# Editing a minibinder against a Bacillota carbohydrate-binding protein

Target sequence: MHLDDRISMEPGSPHKGQQTRLEYRGLLMQSGADAVWMHYGFDGWKNVRDKKMERGPYGTFQCSAEILGSQEMNFCFKDSANNWDNNSGQNWVVRLS

Starting binder sequence: MSIRLEDGVLYLESGGKRVRLLKVPRGFKIPENVDLFREAFVSNLRQAAQQEGDPDAEEAAEIIEAMSDEELARAAADVRRQLQ

Predicted starting complex, target first:
Amino acid sequence: MHLDDRISMEPGSPHKGQQTRLEYRGLLMQSGADAVWMHYGFDGWKNVRDKKMERGPYGTFQCSAEILGSQEMNFCFKDSANNWDNNSGQNWVVRLS
Amino acid sequence: MSIRLEDGVLYLESGGKRVRLLKVPRGFKIPENVDLFREAFVSNLRQAAQQEGDPDAEEAAEIIEAMSDEELARAAADVRRQLQ
Repeated sequence: MHLDDRISMEPGSPHKGQQTRLEYRGLLMQSGADAVWMHYGFDGWKNVRDKKMERGPYGTFQCSAEILGSQEMNFCFKDSANNWDNNSGQNWVVRLS
Repeated sequence: MSIRLEDGVLYLESGGKRVRLLKVPRGFKIPENVDLFREAFVSNLRQAAQQEGDPDAEEAAEIIEAMSDEELARAAADVRRQLQ
């Protein structure tokens, strides 16, 4: 499921305990970042974690994450230089099943 | 207002204030798309404002967000020249 031009997520509305796979091709990739971490949490940024993403076959960044919340997943991205892609401060918010 | 590169860091200088925009490591590419260029600055300024409570960073983010595409394109070109 494409959330926008930069983010895809499968499944797109996962439930607690399920794994979801994310693909990122946004600002940090376009700027030539060599490494990207997803900075994510649940139900209003609880249980915050950072997960290093792997480079996919088309140069996009990918990772899998376990869903630890019930209502929403909150996320943004950072690179090794601590530059951020947080959707202009809005972050991404995805409803959970 | 001006954007200056110093020691691998871009700064916004406006009204006698200086706010850190983002780091520019070796190999950094300035986005060609003006919307992505705007997003780069606004994202990092708002992150700093949120993490550090810096009102100058939020003010700078609002300034960048309100800039016309034409103004931003000129700023991006100037940044590219400073990186060469």

The target is a carbohydrate-binding protein from a Bacillota bacterium, possibly a single domain of it. The site centres on a largely polar stretch of strand and loop, Ala81 to Gly89, that includes Trp84, with Arg6, Leu27 and Ser31 nearby. The 84-residue binder meets it with its first helix, its third strand and the loop after that strand.

All structures and binding outcomes here come from computation, and none is measured. Each mutant is made from and compared with the template, the best design so far.

## Ser43→Asn

Binder Ser43, in the first helix, hydrogen-bonds to target Asn86 through both backbone and side chain, and also to the backbone of target Ser88. Changing it to Asn is predicted to be very harmful. The mutant has no reliable placement on the target, so its contacts are unknown. The longer amide may not fit the target loop with its present neighbours. The starting design remains the template.

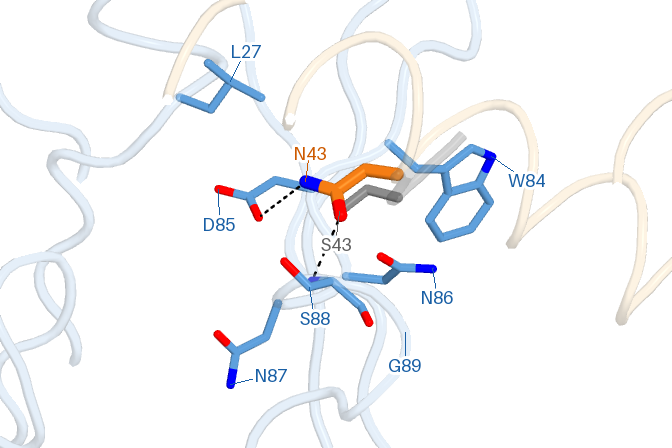
Ser43→Asn beside target Leu27 and Trp84 to Gly89, with the old side chain gray, the new one orange and target residues blue. The close-ups each come from a single predicted structure, whose polar contacts are dashed; a bond that most other predictions lack is treated as absent in the text.

## Gln47→His

One helical turn along, binder Gln47 rests against target Trp84 and hydrogen-bonds to Asn86. The edit to His is predicted to be harmless but brings no gain, and it is not kept. His47 still lies against Trp84 and now hydrogen-bonds to it instead of Asn86. Elsewhere, binder Leu36 reaches target Leu27, and binder Ser43 adds a bond to the target Asn86 backbone. One polar side chain seems able to stand in for the other.

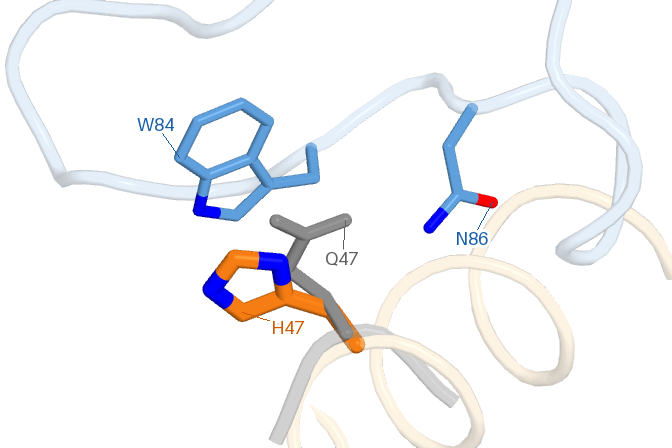
Gln47→His with target Trp84 and Asn86.

## Phe28→Gly and Ala40→Ile

Binder Phe28, in the loop, touches target Ser31, and binder Ala40, in the first helix, touches target Leu27. With Gly and Ile in their places, predicted affinity decreases sharply, and both edits are dropped. No dependable complex emerges. The branched Ile may crowd Leu27, or Gly may loosen the loop, but the two effects cannot be separated.

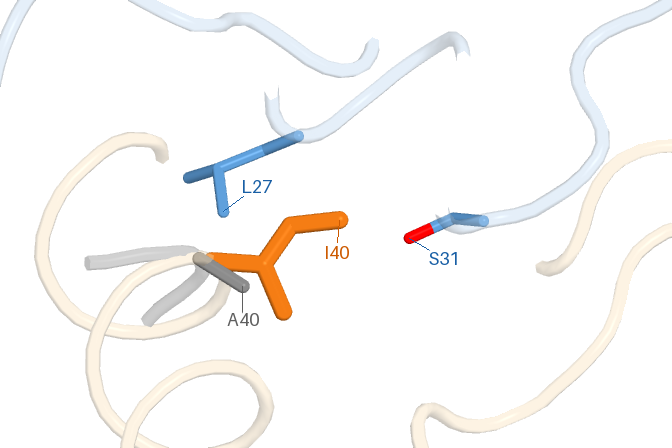
Ala40→Ile with target Leu27 and Ser31.

## Glu39→Asp and Ala40→Gly

These edits shorten adjacent helix residues. Binder Glu39 forms a salt bridge with target Arg6 while lying near the like-charged Asp85, and binder Ala40 meets target Leu27. The predicted effect is strongly negative, so the template stands. The binder's position becomes uncertain. Asp may be too short to reach Arg6, and Gly both removes a nonpolar methyl group and tends to destabilize helices.

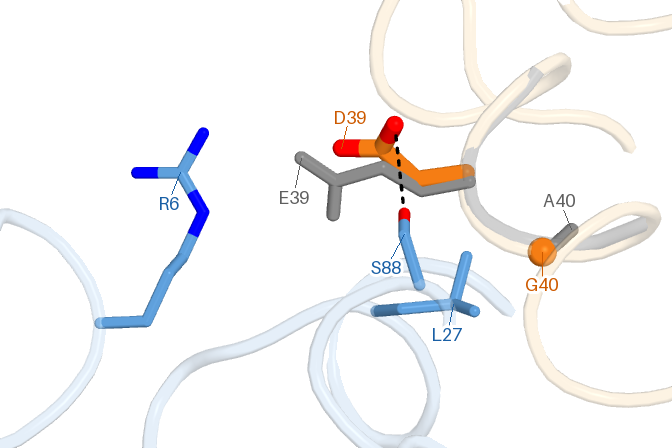
Glu39→Asp and Ala40→Gly with target Arg6, Leu27 and Ser88.

## Lys23→Arg and Glu65→Asp

Binder Lys23, in the third strand, lies against target Ala81 and bonds through its backbone to Asn83. Binder Glu65, in the second helix, has no lasting contact with the target. Predicted affinity increases, and this mutant becomes the template. Both edits preserve charge, Arg23 makes the same contacts as Lys, and Asp65 stays off the interface. The contacts therefore do not explain the gain or assign it to either edit.

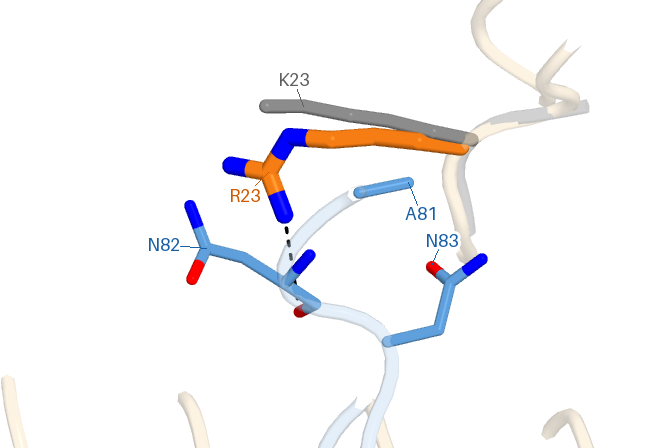
Lys23→Arg with target Ala81, Asn82 and Asn83.

## Lys29→Pro and Arg46→Tyr

Binder Lys29, in the loop, touches target Ser31, and their backbones share a hydrogen bond. Binder Arg46, in the first helix, bonds to the backbone of target Ser88 and lies over Gly89. Predicted affinity is much lower for the double mutant, which is set aside. It adopts no trustworthy binding arrangement. Pro restricts the backbone and lacks an amide hydrogen, while Tyr gives up Arg's charged donor group, so either could contribute.

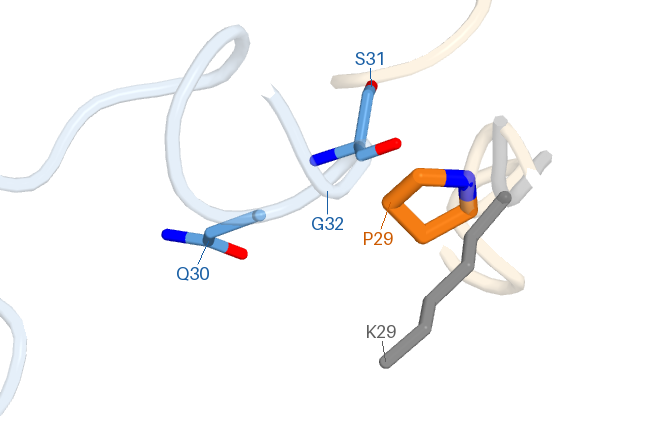
Lys29→Pro, with the mutant overlaid on the earlier design's pose, near target Gln30, Ser31 and Gly32.

## Leu22→Met and Arg46→Tyr

Binder Leu22, in the third strand, sits against target Asn83. Its change to Met accompanies the same replacement of Arg46, the partner of target Ser88 and Gly89. The pair is predicted to be very harmful and is not retained. Met22 still meets Asn83, and Tyr46 touches Gly89 but makes no bond to Ser88. That uncompensated loss may matter, as may the greater flexibility of Met.

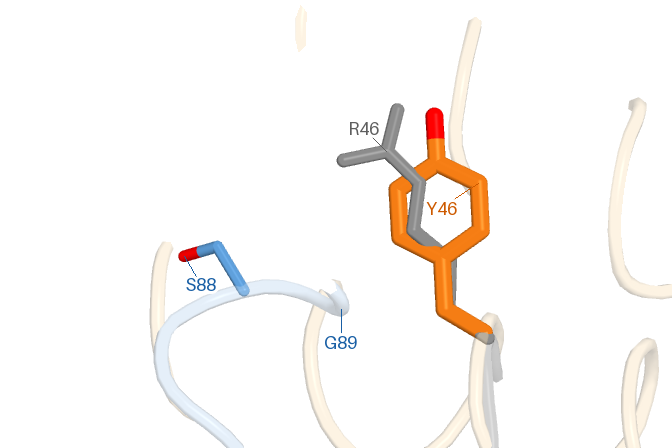
Arg46→Tyr with target Ser88 and Gly89.

## Ser43→Asn and Arg46→Tyr

Binder Ser43 and Arg46 sit a turn apart and face the same target loop, where Ser43 bonds to Asn86 and Ser88, and Arg46 contacts Ser88 and Gly89. Replacing them together is predicted to be helpful, and both edits enter the template.

Asn43 fits against target Trp84, Asp85 and Asn86, keeps the bond from its own backbone to Asn86, and bonds to the backbones of Asn86, Asn87 and Ser88. Tyr46 now covers both Ser88 and Gly89. Binder Asn44 gains a bond to target Asn83 and loses its packing against Trp84. Since each edit has previously appeared only in poorer mutants, the two probably cooperate, with the amide engaging the loop's backbone while the ring lies across its small residues.

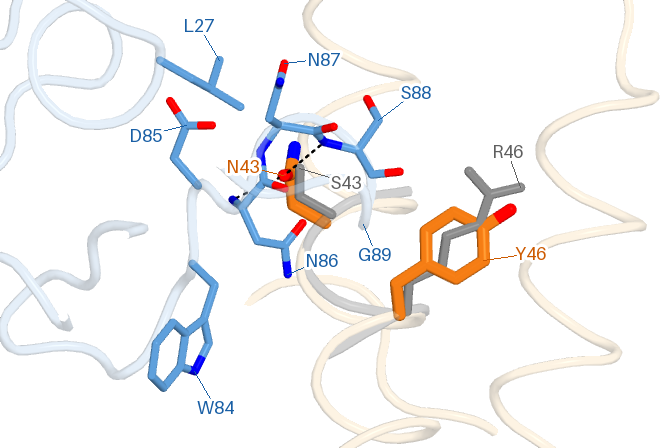
Ser43→Asn and Arg46→Tyr with target Leu27 and Trp84 to Gly89.

## Leu22→Met and Gln47→His

Binder Leu22 contacts target Asn83, and binder Gln47 contacts target Trp84 and Asn86. With Met and His substituted, predicted affinity decreases greatly, and the template is unchanged. Met22 stays on Asn83, and His47 again touches and bonds to Trp84. Binder Lys29 loses hold of target Ser31, while binder Leu36 and Asn43 reach target Gln30 and Leu27, respectively. His47 alone is harmless in the starting design, so suspicion falls on Met22, which may support the strand less well than the branched Leu.

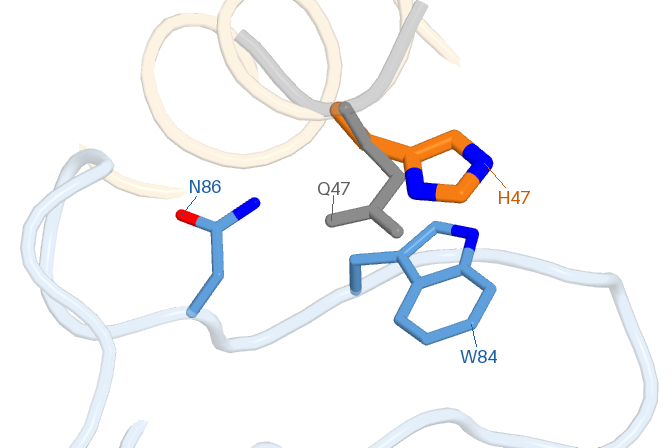
Gln47→His beside target Trp84 and Asn86.

## Val34→Pro and Leu45→Ala

Binder Val34 and Leu45 belong to the first helix, but neither consistently touches the target. The predicted effect of editing both is strongly negative, and the mutant is discarded. It cannot be placed reliably on the site. The cause may lie within the binder, since Pro can distort a helix and trimming Leu to Ala can leave a cavity behind the binding face.

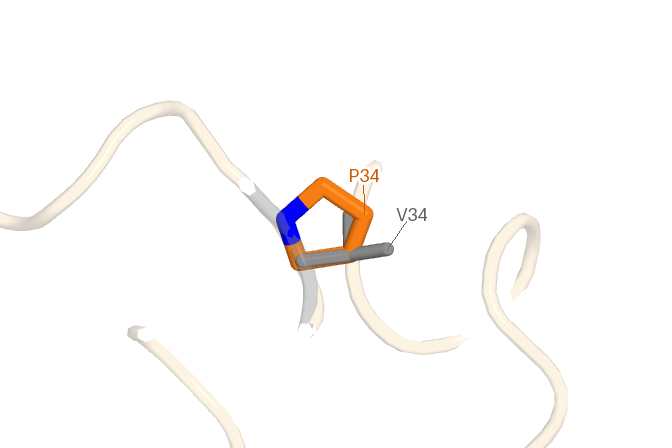
Val34→Pro, with no target residue near enough to be drawn.

## Gln47→His and Glu62→Ala

Binder Gln47, which contacts target Trp84 and Asn86, is edited along with Glu62, a second-helix residue with no stable target contact. Predicted affinity is about the same, and neither edit is carried forward. His47 once more lies against Trp84 and bonds to it, plausibly offsetting the lost bond to Asn86. This strengthens the case that Met22 accounts for the loss when paired with His47.

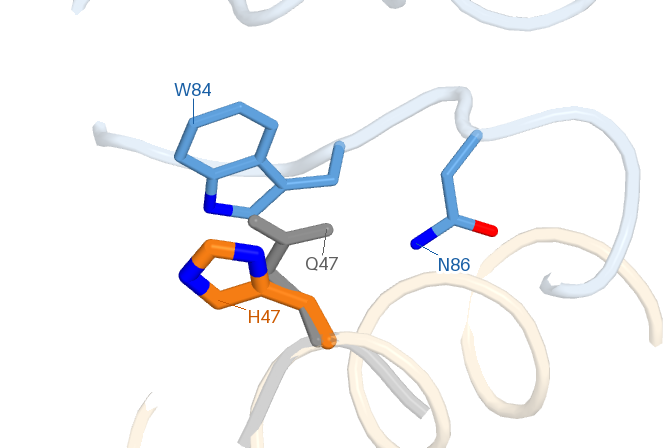
Gln47→His next to target Trp84 and Asn86.

## Gln51→Val

Binder Gln51, farther along the first helix, only grazes target His39 and Trp84. Predicted affinity is higher with Val, and the mutant becomes the template. Val51 itself makes no persistent contact with the target. Binder Arg23 now also meets target Asn82, while binder Asn43 loses its bonds to the backbones of target Asn86 and Asn87. Removing a long, mobile side chain from the rim may let the interface settle differently, but the contacts give no clear explanation.

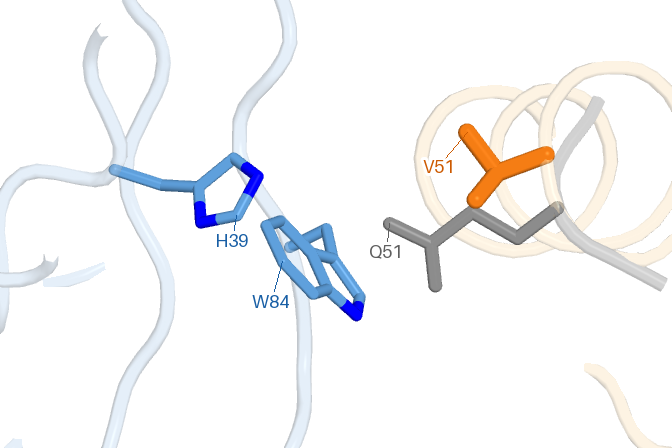
Gln51→Val with target His39 and Trp84.

## Asn43→Ser

Binder Asn43 lies against target Trp84, Asp85 and Asn86 and bonds to Asn86 and Ser88. Restoring the original Ser is predicted to be very harmful, so Asn stays. Ser43 recovers its original hydrogen bonds but lacks the packing of Asn. Binder Tyr46 also loses contact with target Ser88, binder Arg23 leaves target Asn82, and binder Asn44 trades its bond to target Asn83 for packing on Asn83 and Trp84. This single edit supports the inference that Tyr46 needs the larger Asn43 beside it.

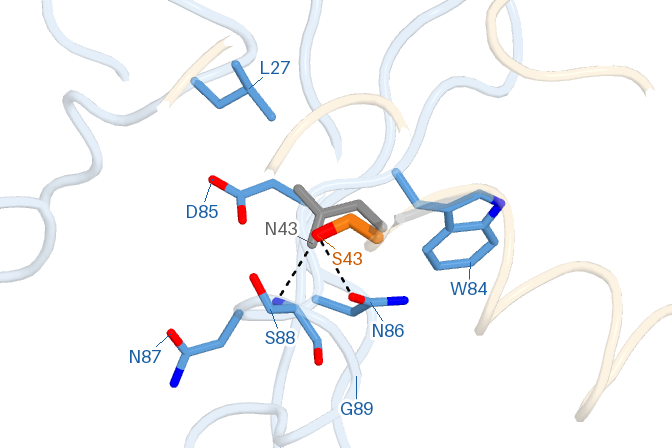
Asn43→Ser with target Leu27 and Trp84 to Gly89.

## Phe28→Met and Gln50→Ala

Binder Phe28 rests on target Ser31, and binder Gln50, in the first helix, just brushes target Gly89. Predicted affinity is far lower after the two edits, and neither is kept. Met28 only skims target Ser31 and Asn83, and Ala50 has no regular contact. Other contacts shift, with binder Ala40 replacing Glu39 against target Leu27, binder Asn43 regaining bonds to the target loop, and binder Arg23 leaving target Asn82. These mixed changes do not reveal which edit is responsible.

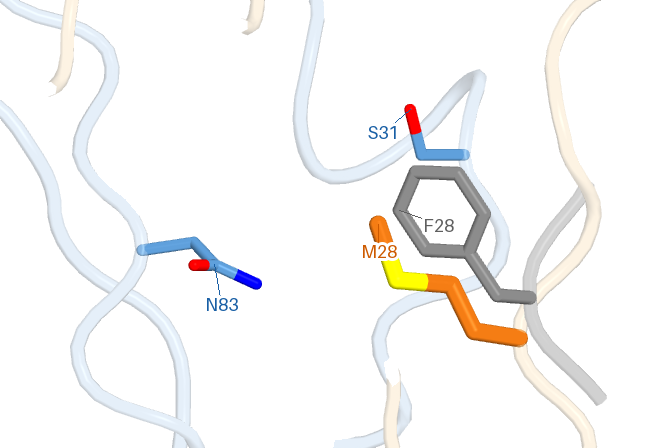
Phe28→Met with target Ser31 and Asn83.

## Tyr46→Asp

Binder Tyr46 spans target Ser88 and Gly89. With Asp in its place, predicted affinity decreases steeply, and the template keeps Tyr. Asp46 reaches only Gly89, and binder Arg23 loses contact with target Asn82. A short carboxylate is costly to strip of water and probably cannot replace a broad ring against this uncharged part of the loop.

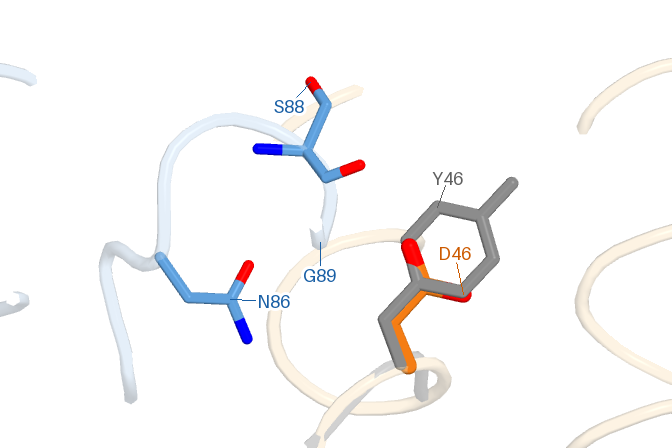
Tyr46→Asp with target Asn86, Ser88 and Gly89.

## Phe28→Ser

Binder Phe28, the loop residue against target Ser31, is here changed alone. The edit is predicted to be harmless, with no advantage, so the template stands. Ser28 makes no steady contact, binder Lys29 also lets go of Ser31, and binder Asn44 loses its bond to target Asn83. Meanwhile, binder Leu36 meets target Gln30, and binder Asn43 gains contact with target Leu27 and a bond to the Asn86 backbone. The Ser31 contacts appear dispensable, perhaps because the helix compensates. Loss of the Phe ring alone is thus unlikely to explain the earlier double mutants at this position.

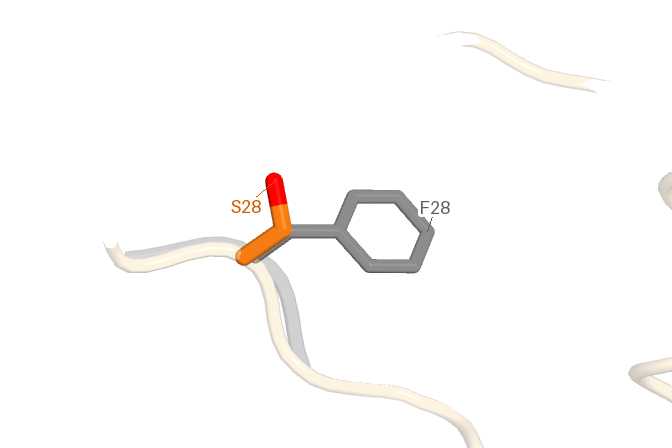
Phe28→Ser, with the old binder overlaid on the new pose and no target residue near enough to be drawn.

## Gln47→Ile

Binder Gln47 lies along target Trp84 and hydrogen-bonds to Asn86. The predicted effect of Ile is strongly negative, and the edit is rejected. No convincing bound structure is obtained. Gln and His each supply a hydrogen bond here, whereas the Ile side chain cannot, and its branching near the backbone may also fit poorly against Trp84.

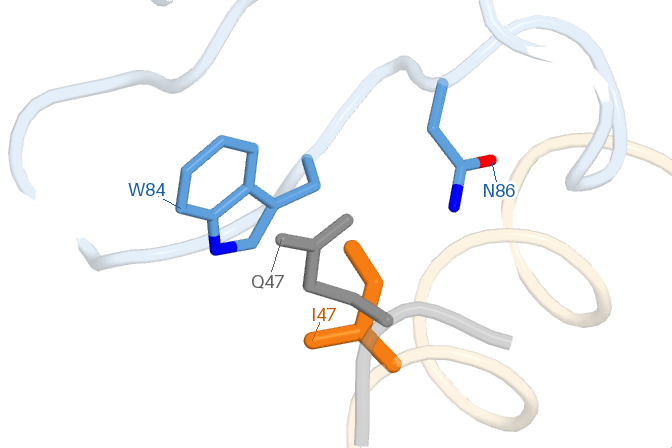
Gln47→Ile with target Trp84 and Asn86.

## The final design

The best design carries Lys23→Arg, Ser43→Asn, Arg46→Tyr, Gln51→Val and Glu65→Asp. Its predicted affinity is much higher than that of the starting design, and its interface is modelled with confidence.

Final binder sequence: MSIRLEDGVLYLESGGKRVRLLRVPRGFKIPENVDLFREAFVNNLYQAAQVEGDPDAEEAAEIIDAMSDEELARAAADVRRQLQ

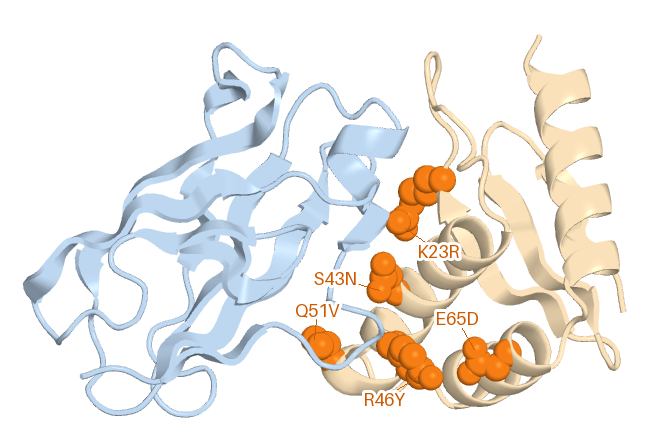
The whole final complex, with the target pale blue, the binder pale orange and side chains that differ from the start as orange spheres.

## What this target wants from a binder

The predictions favor a helix that combines hydrogen bonding with close packing along target Trp84 to Gly89. Binder Asn43 and Tyr46 serve best as a pair, an amide against the loop's backbone and a ring over Ser88 and Gly89. Position 47 favors a polar residue, Gln or His, that both touches target Trp84 and makes a hydrogen bond. At the rim, Val is preferred to Gln at position 51.

Around this centre, binder Asn44 bonds to target Asn83 and Trp84, binder Glu39 pairs with target Arg6, and binder Leu36 covers target Leu27. Binder Leu22, Arg23 and Pro25 line target Ala81 to Asn83, although the benefit of Arg23 is not separated from that of Asp65. The contacts with target Ser31 seem less important.

The predictions argue against Ser43 beside Tyr46, Asn43 beside Arg46, Asp46, Ile47 and probably Met22. Paired edits also suggest caution about shortening Glu39, resizing Ala40, trimming Leu45 or Gln50, and placing Gly or Pro in the binder's contact loop or first helix.